Nanobody mutations against a ribosomal-protein-alanine N-acetyltransferase

The target was a ribosomal-protein-alanine N-acetyltransferase from Bacillales.

Target sequence: MRTTDLDRIQEIERASFTVPWSRNAFYGELADNHFARYIVAQRGDLVVGYAGMWLILDEAHITNIAVHPEARRQHVGETLLRYAMAYARSQGAMRMTLEVRVSNAPAQHLYRKLGFTAKGVRRGYYTDNHEDAIIMWAELGQFDGRIDPDEEAGAAAQGDAVPGAGGEKSAEDRRGGRRPGDAGEV

The site on the target combined a helix face, running from V76 to S90, with strand residues including Y38 to R43 and loop residues such as R2, G44 and G145. The binder was a nanobody, whose binding loops are called CDR1, CDR2 and CDR3.

Starting nanobody sequence: EVQLVESGGGLVQPGGSLRLSCAASGRAYPIFDMAWYRQAPGKGRELVAGINLLGRAIYADSVKGRFTISRDNAKNTLYLQMNSLRPEDTAVYYCAASSTSNIDFSRLSFEDFDYWGQGTLVTVSS

The predicted pose of the binder on its target:
């Protein structure tokens, strides 16, 4: 993710979350946060999704995953998460974590498919409706970054990650605080 | 901030082999798509091979079956194994990298790459 992507990222944010991050919040992550890693997925010249994480010691903490509405249900969310996992492993991360709404069964199903397991609950985590978050972890130690051609072709029947199903987005609350609008879109 | 440094170029006989390497260094932006381009004297720069972070590779038709692209994600290093070299493979070979991922990865454009190496010369001559 570059500063030149931010206008398009804002469009995806406004379409994905009830309380989107500001342009300045993204700029702060790109310019000032040495732990932050933000990636974009493109289709041709068009950014269609993004994911962010913090790399802290041997852990990767997903901050956000979002896909533009027009690109949903086309495996973009799954692809973004696979790229995020491969990148984190390449940087020495041994495990990855995220938070997901208890009501977001499609995202939970995708995360389990990719090797995440539930390890805890944060009660009242989402400030928009006081919904609980499931804390999920995946081990990255044997992830080699290769994809089966069937996985690249998007052969999965259900297909899609739910946009905004990733972790918390807040500069002040990055370590387990609450944020409105992260997984509540649709 | 990302620097790409190629190595492994040189003079080789027709039918010979070379292995090119490209080391990526500098402040970490995510690097996703990587590629080898080449430029022969008096010609435009052309794609030789590309590889994504997940290991999917694409090749120009002129090198298919002779060249193999690979990468080591832990070392941020790109490789090109060139076998059965021909005089028409003579060119400066450039390493390229992108901080974005093209999820289709069926098409790579010169404009998709943010970072470029200085090039390494490969000469195939008897």
């Amino acid at each position: 993710m570059r500063t030149t992507d931010l206008d398009r990222i804002q469009e995806i944010e406004r379409a994905s979350f009830t309380v989107p991050w500001s342009r300045n919040a993204f700029y702060g992550e790109l310019a000032d946060n040495h732990f932050a890693r933000y990636i974009v997925a493109q289709r041709g010249d068009l950014v269609v999704g993004y994911a962010g994480m913090w790399l802290i010691l041997d852990e990767a903490h997903i901050t956000n995953i979002a896909v533009h509405p027009e690109a949903r249900r086309q495996h973009v969310g799954e692809t973004l998460l696979r790229y995020a996992m491969a990148y984190a492993r390449s940087q020495g991360a041994m495990r990855m974590t995220l938070e997901v709404r208890v009501s977001n069964a499609p995202a939970q199903h995708l995360y389990r498919k990719l090797g995440f397991t539930a390890k805890g609950v944060r009660r009242g985590y989402y400030t928009d409706n006081h919904e609980d978050a499931i804390i999920m972890w995946a081990e990255l130690g044997q992830f080699d970054g290769r994809i089966d051609p069937d996985e690249e072709a998007g052969a999965a029947a259900q297909g899609d990650a739910v946009p905004g199903a990733g972790g918390e987005k807040s500069a002040e609350d990055r370590r387990g605080g609450r944020r409105p609008g992260d997984a509540g879109e649709v | 901030e990302v620097q790409l440094v190629e190595s492994g170029g040189g003079l080789v006989q027709p039918g010979g082999s070379l292995r090119l390497s490209c080391a990526a260094s500098g402040r970490a932006y995510p690097i996703f798509d990587m590629a080898w381009y080449r430029q022969a004297p008096g010609k435009g720069r052309e794609l030789v091979a590309g590889i994504n972070l997940l290991g999917r590779a694409i090749y120009a038709d002129s090198v298919k079956g002779r060249f193999t692209i690979s990468r080591d994600n832990a070392k941020n290093t790109l490789y090109l194994q060139m076998n059965s070299l021909r005089p028409e493979d003579t060119a400066v070979y450039y390493c390229a990298a992108s901080s974005t991922s093209n999820i289709d990865f069926s098409r790579l454009s010169f404009e998709d790459f943010d970072y470029w190496g200085q090039g390494t010369l490969v000469t195939v001559s008897s």

Residues are numbered sequentially along each chain, not by an antibody scheme. All structures and binding outcomes here were predicted computationally, and none was measured in an experiment. Each mutant was made from the incumbent, the best design up to that point, and compared with it.

1. S101A changed a CDR3 serine that made backbone hydrogen bonds with target V40 and Q42, and that both packed against and hydrogen-bonded to target Y83. Predicted affinity increased, and the mutant became the incumbent. Alanine kept the backbone pairing and the packing but gave up the bond to Y83, suggesting that a small nonpolar group suited this spot better than a hydroxyl.

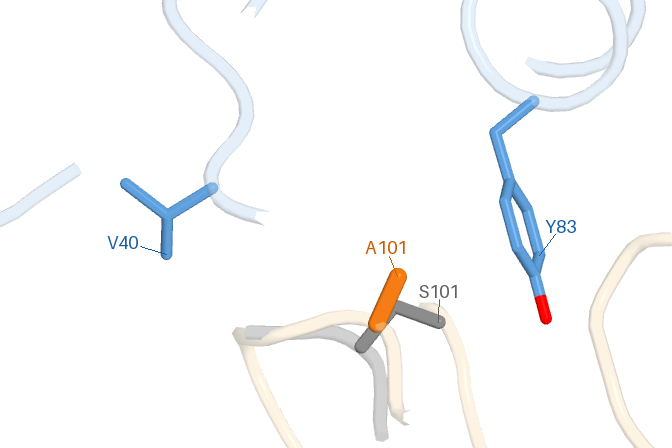
S101A is shown with the old side chain in gray, the new one in orange, and target V40 and Y83 in blue. Throughout, dashed lines are the polar contacts of just the one model drawn; the description keeps to bonds found in a majority of the models.

2. E111R reversed the charge of a CDR3 residue with no consistent target contact. The modelled interaction was essentially unchanged, and the incumbent stayed. Arginine found no lasting partner either, which probably explains why the charge mattered so little.

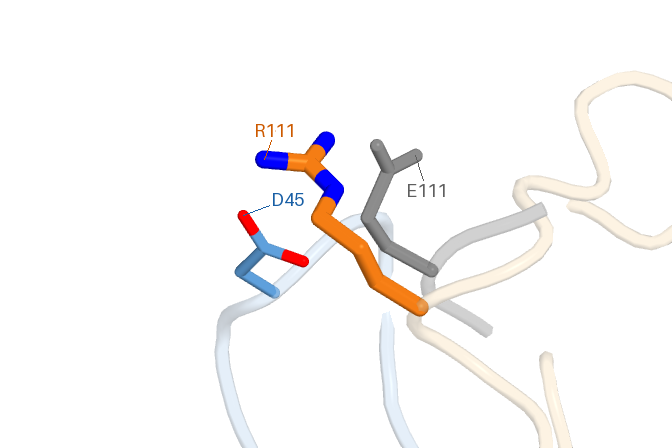
E111R is shown with target D45.

3. L53H replaced a CDR2 leucine that lay against Y83, A86 and Y87 on the target helix. Predicted affinity decreased sharply, and the mutation was dropped. The mutant could not be placed reliably on the target, so its contacts were unknown. A polar imidazole ring was probably a poor match for this hydrophobic patch.

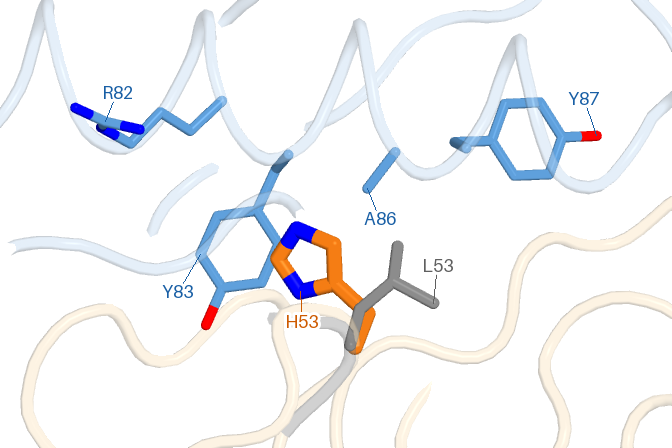
L53H is overlaid on the earlier design's pose, with target R82, Y83, A86 and Y87.

4. D112A removed a CDR3 carboxylate that only grazed target G44. Predicted affinity held about level, leaving the incumbent in place. Alanine made no persistent contact, so that light touch apparently contributed little in this design.

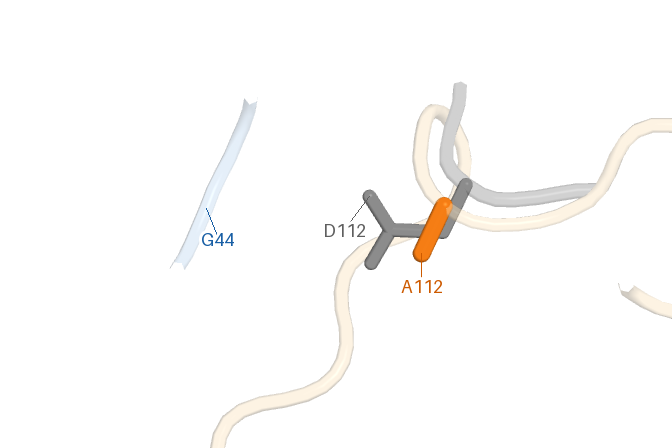
D112A is shown with target G44.

5. P30I exchanged a CDR1 proline that rested on target Y87. The modelled interaction was about as strong as before, and proline was retained. Isoleucine reached target I39 as well as Y87, but binder L53 lost contact with target Y83 and A86, so gain and loss may have cancelled.

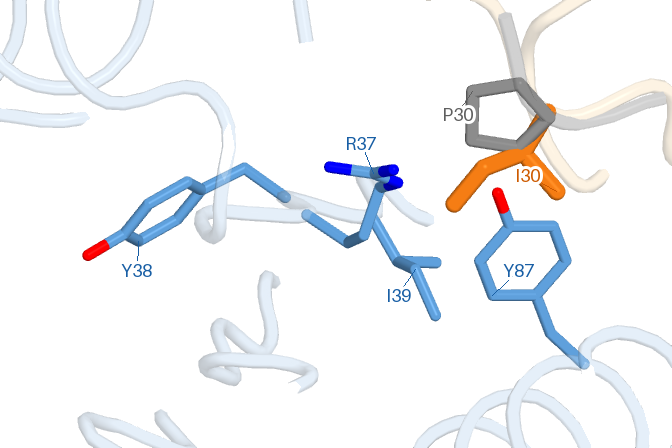
P30I is shown with target R37, Y38, I39 and Y87.

6. T100S took a methyl group from a CDR3 threonine that packed against target V40 and Q42 and hydrogen-bonded to the latter. The modelled interaction got stronger, and the mutation was carried forward. Serine kept the bond and packing with Q42 while letting go of V40. The hydroxyl seemed to be the useful part, and the branch may have hindered the fit beside the strand.

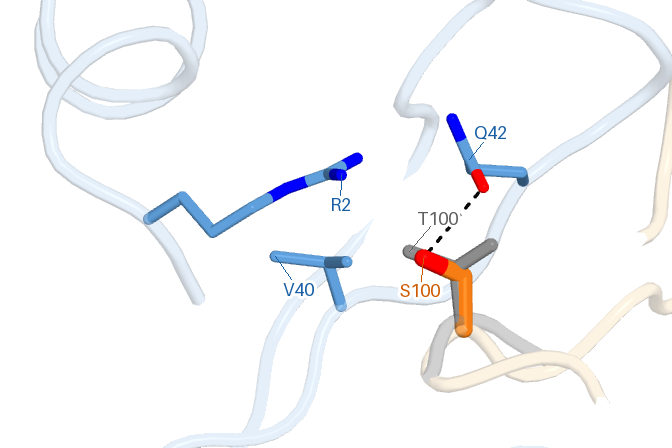
T100S is shown with target R2, V40 and Q42.

7. A101Y put an aromatic ring where alanine touched target Y83 and paired with the backbone of target V40 and Q42. Predicted affinity decreased, so alanine stayed. Tyrosine preserved those contacts and added target A41, T79 and L80, but binder I103 lost target T79 and binder Y29 lost target R2. The ring probably won its contacts by displacing other parts of the binder.

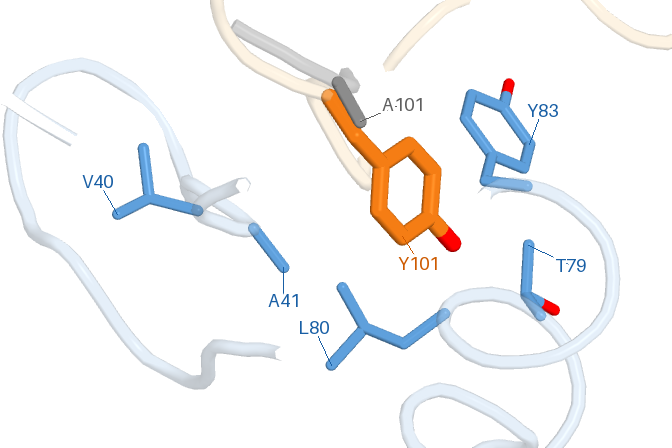
A101Y is shown with target V40, A41, T79, L80 and Y83.

8. D33V replaced a CDR1 aspartate in marginal contact with target Y83. The modelled interaction got much weaker, and the mutant was discarded. No dependable binding arrangement emerged. So faint a contact did not explain so large a loss, although the aspartate may have supported the loop's shape or a polar environment for Y83.

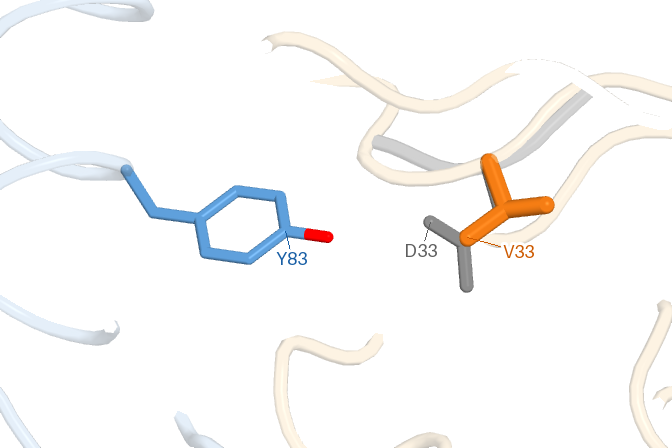
D33V is overlaid on the earlier design's pose, with target Y83.

9. A101W introduced the largest side chain at the alanine that sat against target Y83 and bonded to the backbone of target V40 and Q42. Predicted affinity decreased greatly, and the incumbent stood. Tryptophan kept the pairing, hydrogen-bonded to Y83 and also reached target A41, V76, T79 and L80. Binder Y29 and I103 suffered the same losses as with tyrosine, again suggesting that crowding outweighed the extra contact.

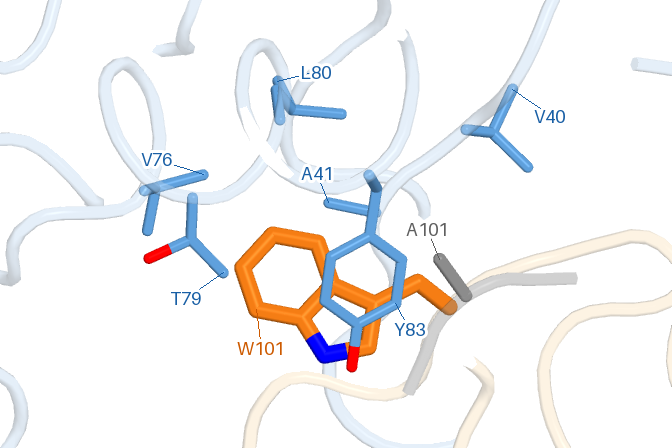
A101W is shown with target V40, A41, V76, T79, L80 and Y83.

10. F32I altered a CDR1 phenylalanine that leaned on target I39 and Y83. Predicted affinity increased, making this the new incumbent. Isoleucine touched the same residues, so the contacts alone did not explain the gain. A smaller, branched hydrophobic group may simply have fitted them more comfortably.

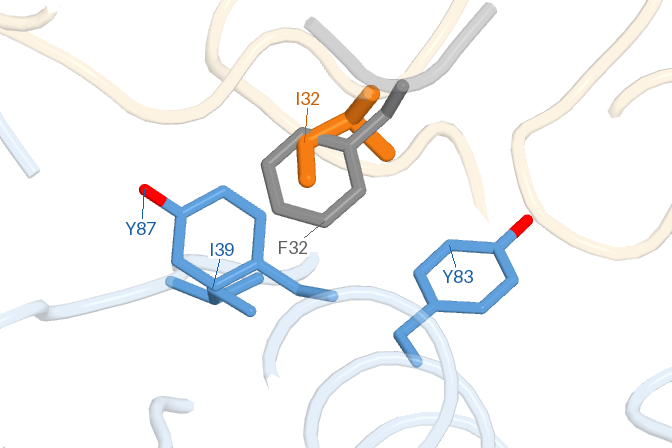
F32I is shown with target I39, Y83 and Y87.

11. R27H changed a CDR1 arginine that brushed target Q91. The modelled interaction showed no clear change, and the mutation was not kept. Histidine had no regular partner, although binder Y29 picked up target M1. Position 27 appeared to be peripheral.

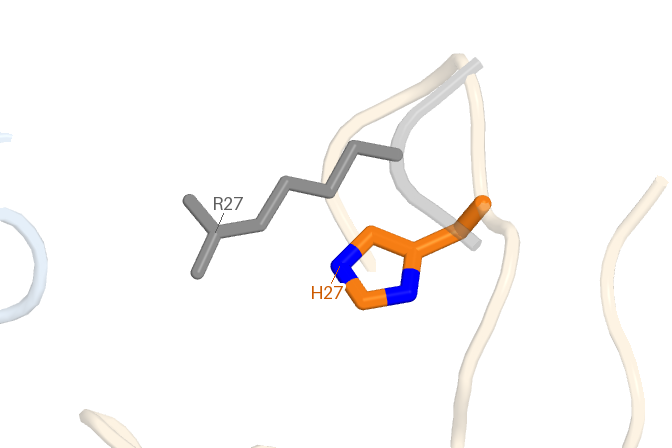
R27H is shown with the old binder overlaid on the new pose and no target residue near enough to draw.

12. L53I substituted an isomer for the CDR2 leucine, which then contacted target A86 and Y87. With predicted affinity about the same, leucine remained. Isoleucine covered those residues and target Y83. Taken with the histidine result, this suggested that the helix patch needed aliphatic character but tolerated different branching.

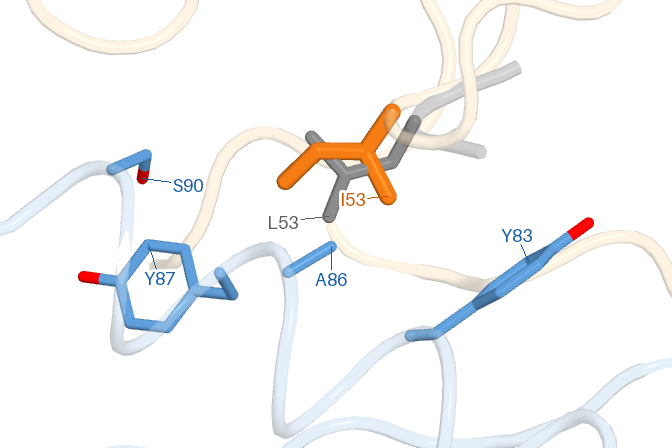
L53I is shown with target Y83, A86, Y87 and S90.

13. I103F enlarged a CDR3 residue that packed against target A41 and R43 and shared a backbone hydrogen bond with target Q42. The modelled interaction got weaker, and isoleucine was kept. Phenylalanine held on to A41 and Q42 but traded R43 for target V76 and T79, while binder D104 gained a hydrogen bond to the backbone of target G44. The rigid ring may have fitted less well between strand and helix.

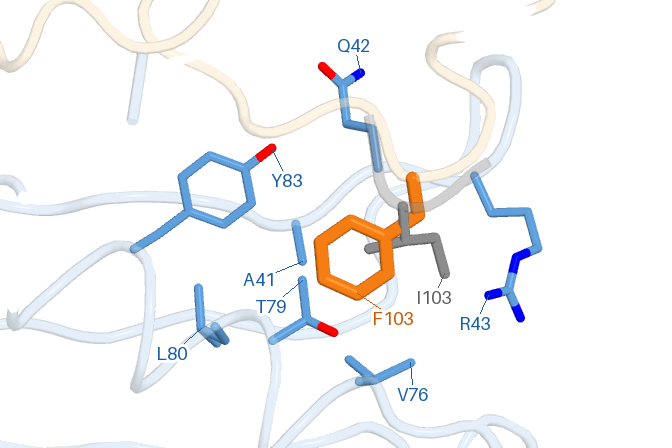
I103F is shown with target A41, Q42, R43, V76, T79, L80 and Y83.

14. A101S restored the original serine in place of the alanine that met target Y83 and paired with target V40 and Q42. Predicted affinity decreased steeply, and the reversion was rejected. Serine regained its hydrogen bond to Y83, but the backbone bond to V40 disappeared. Satisfying the hydroxyl may have pulled the loop away from the strand.

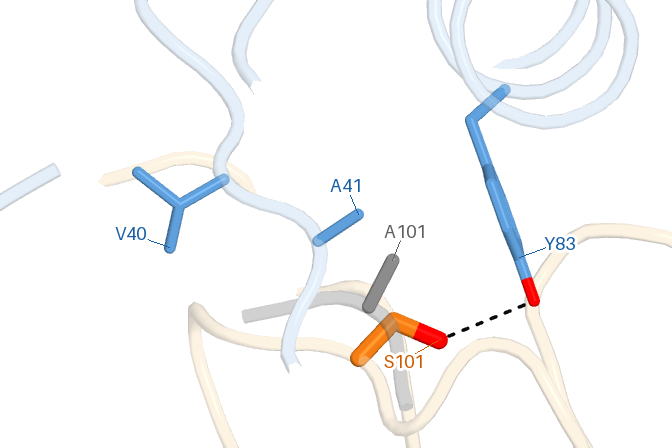
A101S is shown with target V40, A41 and Y83.

15. N102L made a hydrophobic residue of a CDR3 asparagine that only skimmed target Q42 and Y83. The modelled interaction got much stronger, and this mutant took over as incumbent. Leucine itself touched those residues just as lightly. Elsewhere, binder I32 gained target Y87 and binder D33 gained packing and a hydrogen bond with target Y83, while binder N52 lost its bond to Y83 and binder P30 lost target I39. The benefit was probably indirect, arising from how the loops settled together.

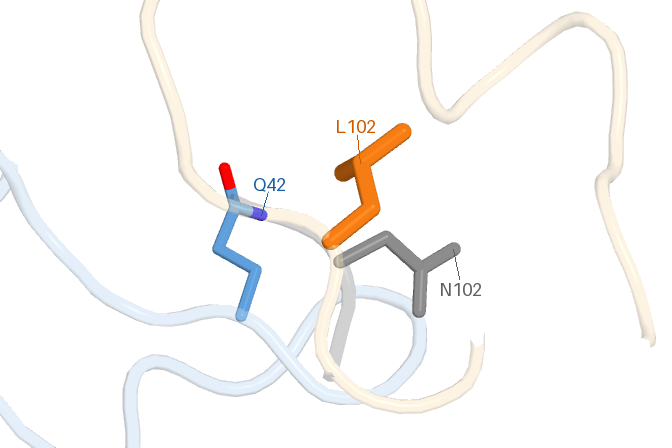
N102L is shown with target Q42.

16. A101D placed a negative charge where alanine packed against target Y83 and joined the backbone of target V40 and Q42. A large decrease in predicted affinity followed, and alanine stayed. The resulting complex was too uncertain to read for contacts. Burying a carboxylate in this close, largely nonpolar space would probably have been costly, because charged groups give up water reluctantly.

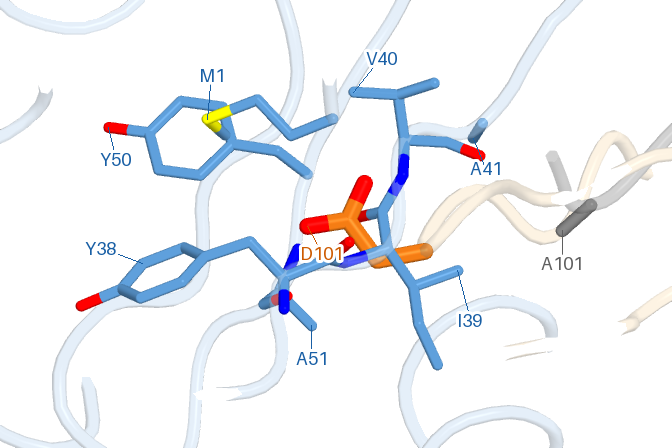
A101D is overlaid on the earlier design's pose, with target M1, Y38, I39, V40, A41, Y50 and A51.

17. S100T returned the methyl group to the serine that touched and hydrogen-bonded to target Q42. The modelled interaction got weaker, so serine was retained. Threonine packed against target V40 and Q42 but lacked the hydrogen bond. Binder N52 regained its bond to target Y83 as binder D33 lost packing there, and target R2 lost packing from binder D114 and a hydrogen bond from binder Y115. The branch again seemed to disturb the fit.

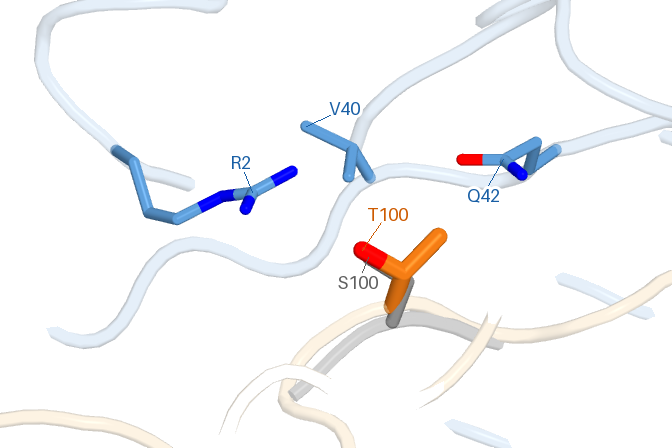
S100T is shown with target R2, V40 and Q42.

18. D112S put a neutral hydroxyl in place of the CDR3 carboxylate lying just within reach of target G44. Predicted affinity decreased, and the incumbent held. Serine still grazed G44, but binder D114 lost its packing with target R2 and binder Y115 lost its hydrogen bond there. Since alanine had been tolerated in an earlier design, any role for this aspartate in positioning the loop probably depended on the intervening mutations or on the replacement.

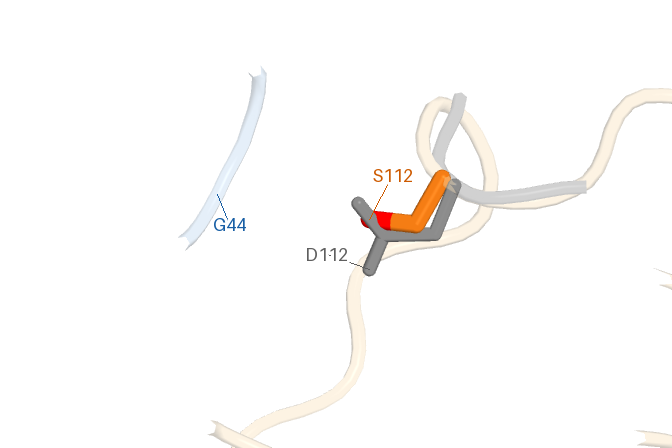
D112S is shown with target G44.

The best design overall carried F32I, T100S, S101A and N102L. Its predicted affinity was far higher than that of the starting nanobody, and its interface was modelled with confidence.

Final nanobody sequence: EVQLVESGGGLVQPGGSLRLSCAASGRAYPIIDMAWYRQAPGKGRELVAGINLLGRAIYADSVKGRFTISRDNAKNTLYLQMNSLRPEDTAVYYCAASSSALIDFSRLSFEDFDYWGQGTLVTVSS

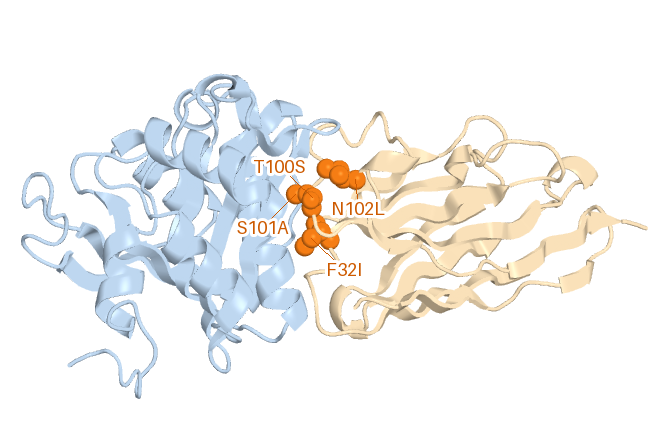
The whole final complex is shown with the target in pale blue, the binder in pale orange, and side chains that differ from the start as orange spheres.

Against the target strand, the predictions favored a CDR3 that paired backbone to backbone with target V40 and Q42 through binder positions 101 and 103. Position 100 did better with serine, whose hydroxyl reached target Q42, than with threonine. Position 101 needed to be small and nonpolar, with alanine ahead of serine, aspartate, tyrosine and tryptophan. Leucine was preferred to asparagine at 102 despite little direct contact, and isoleucine to phenylalanine at 103.

Against the target helix, the predictions favored aliphatic side chains around Y83 and Y87, with isoleucine at binder position 32 and leucine or isoleucine at 53. Binder D33, which ended up hydrogen-bonded to target Y83, was worth keeping, as was binder D112 in the final setting. Binder L54 also packed against the helix, and binder D114 and Y115 engaged target R2, though these were never mutated. Binder positions 27, 30 and 111 tolerated the replacements tried. The changes to avoid were bulk or polarity at 101, an aromatic ring at 103, histidine at 53 and valine at 33. At this site, a compact fit generally served predicted affinity better than larger side chains that touched more of the target.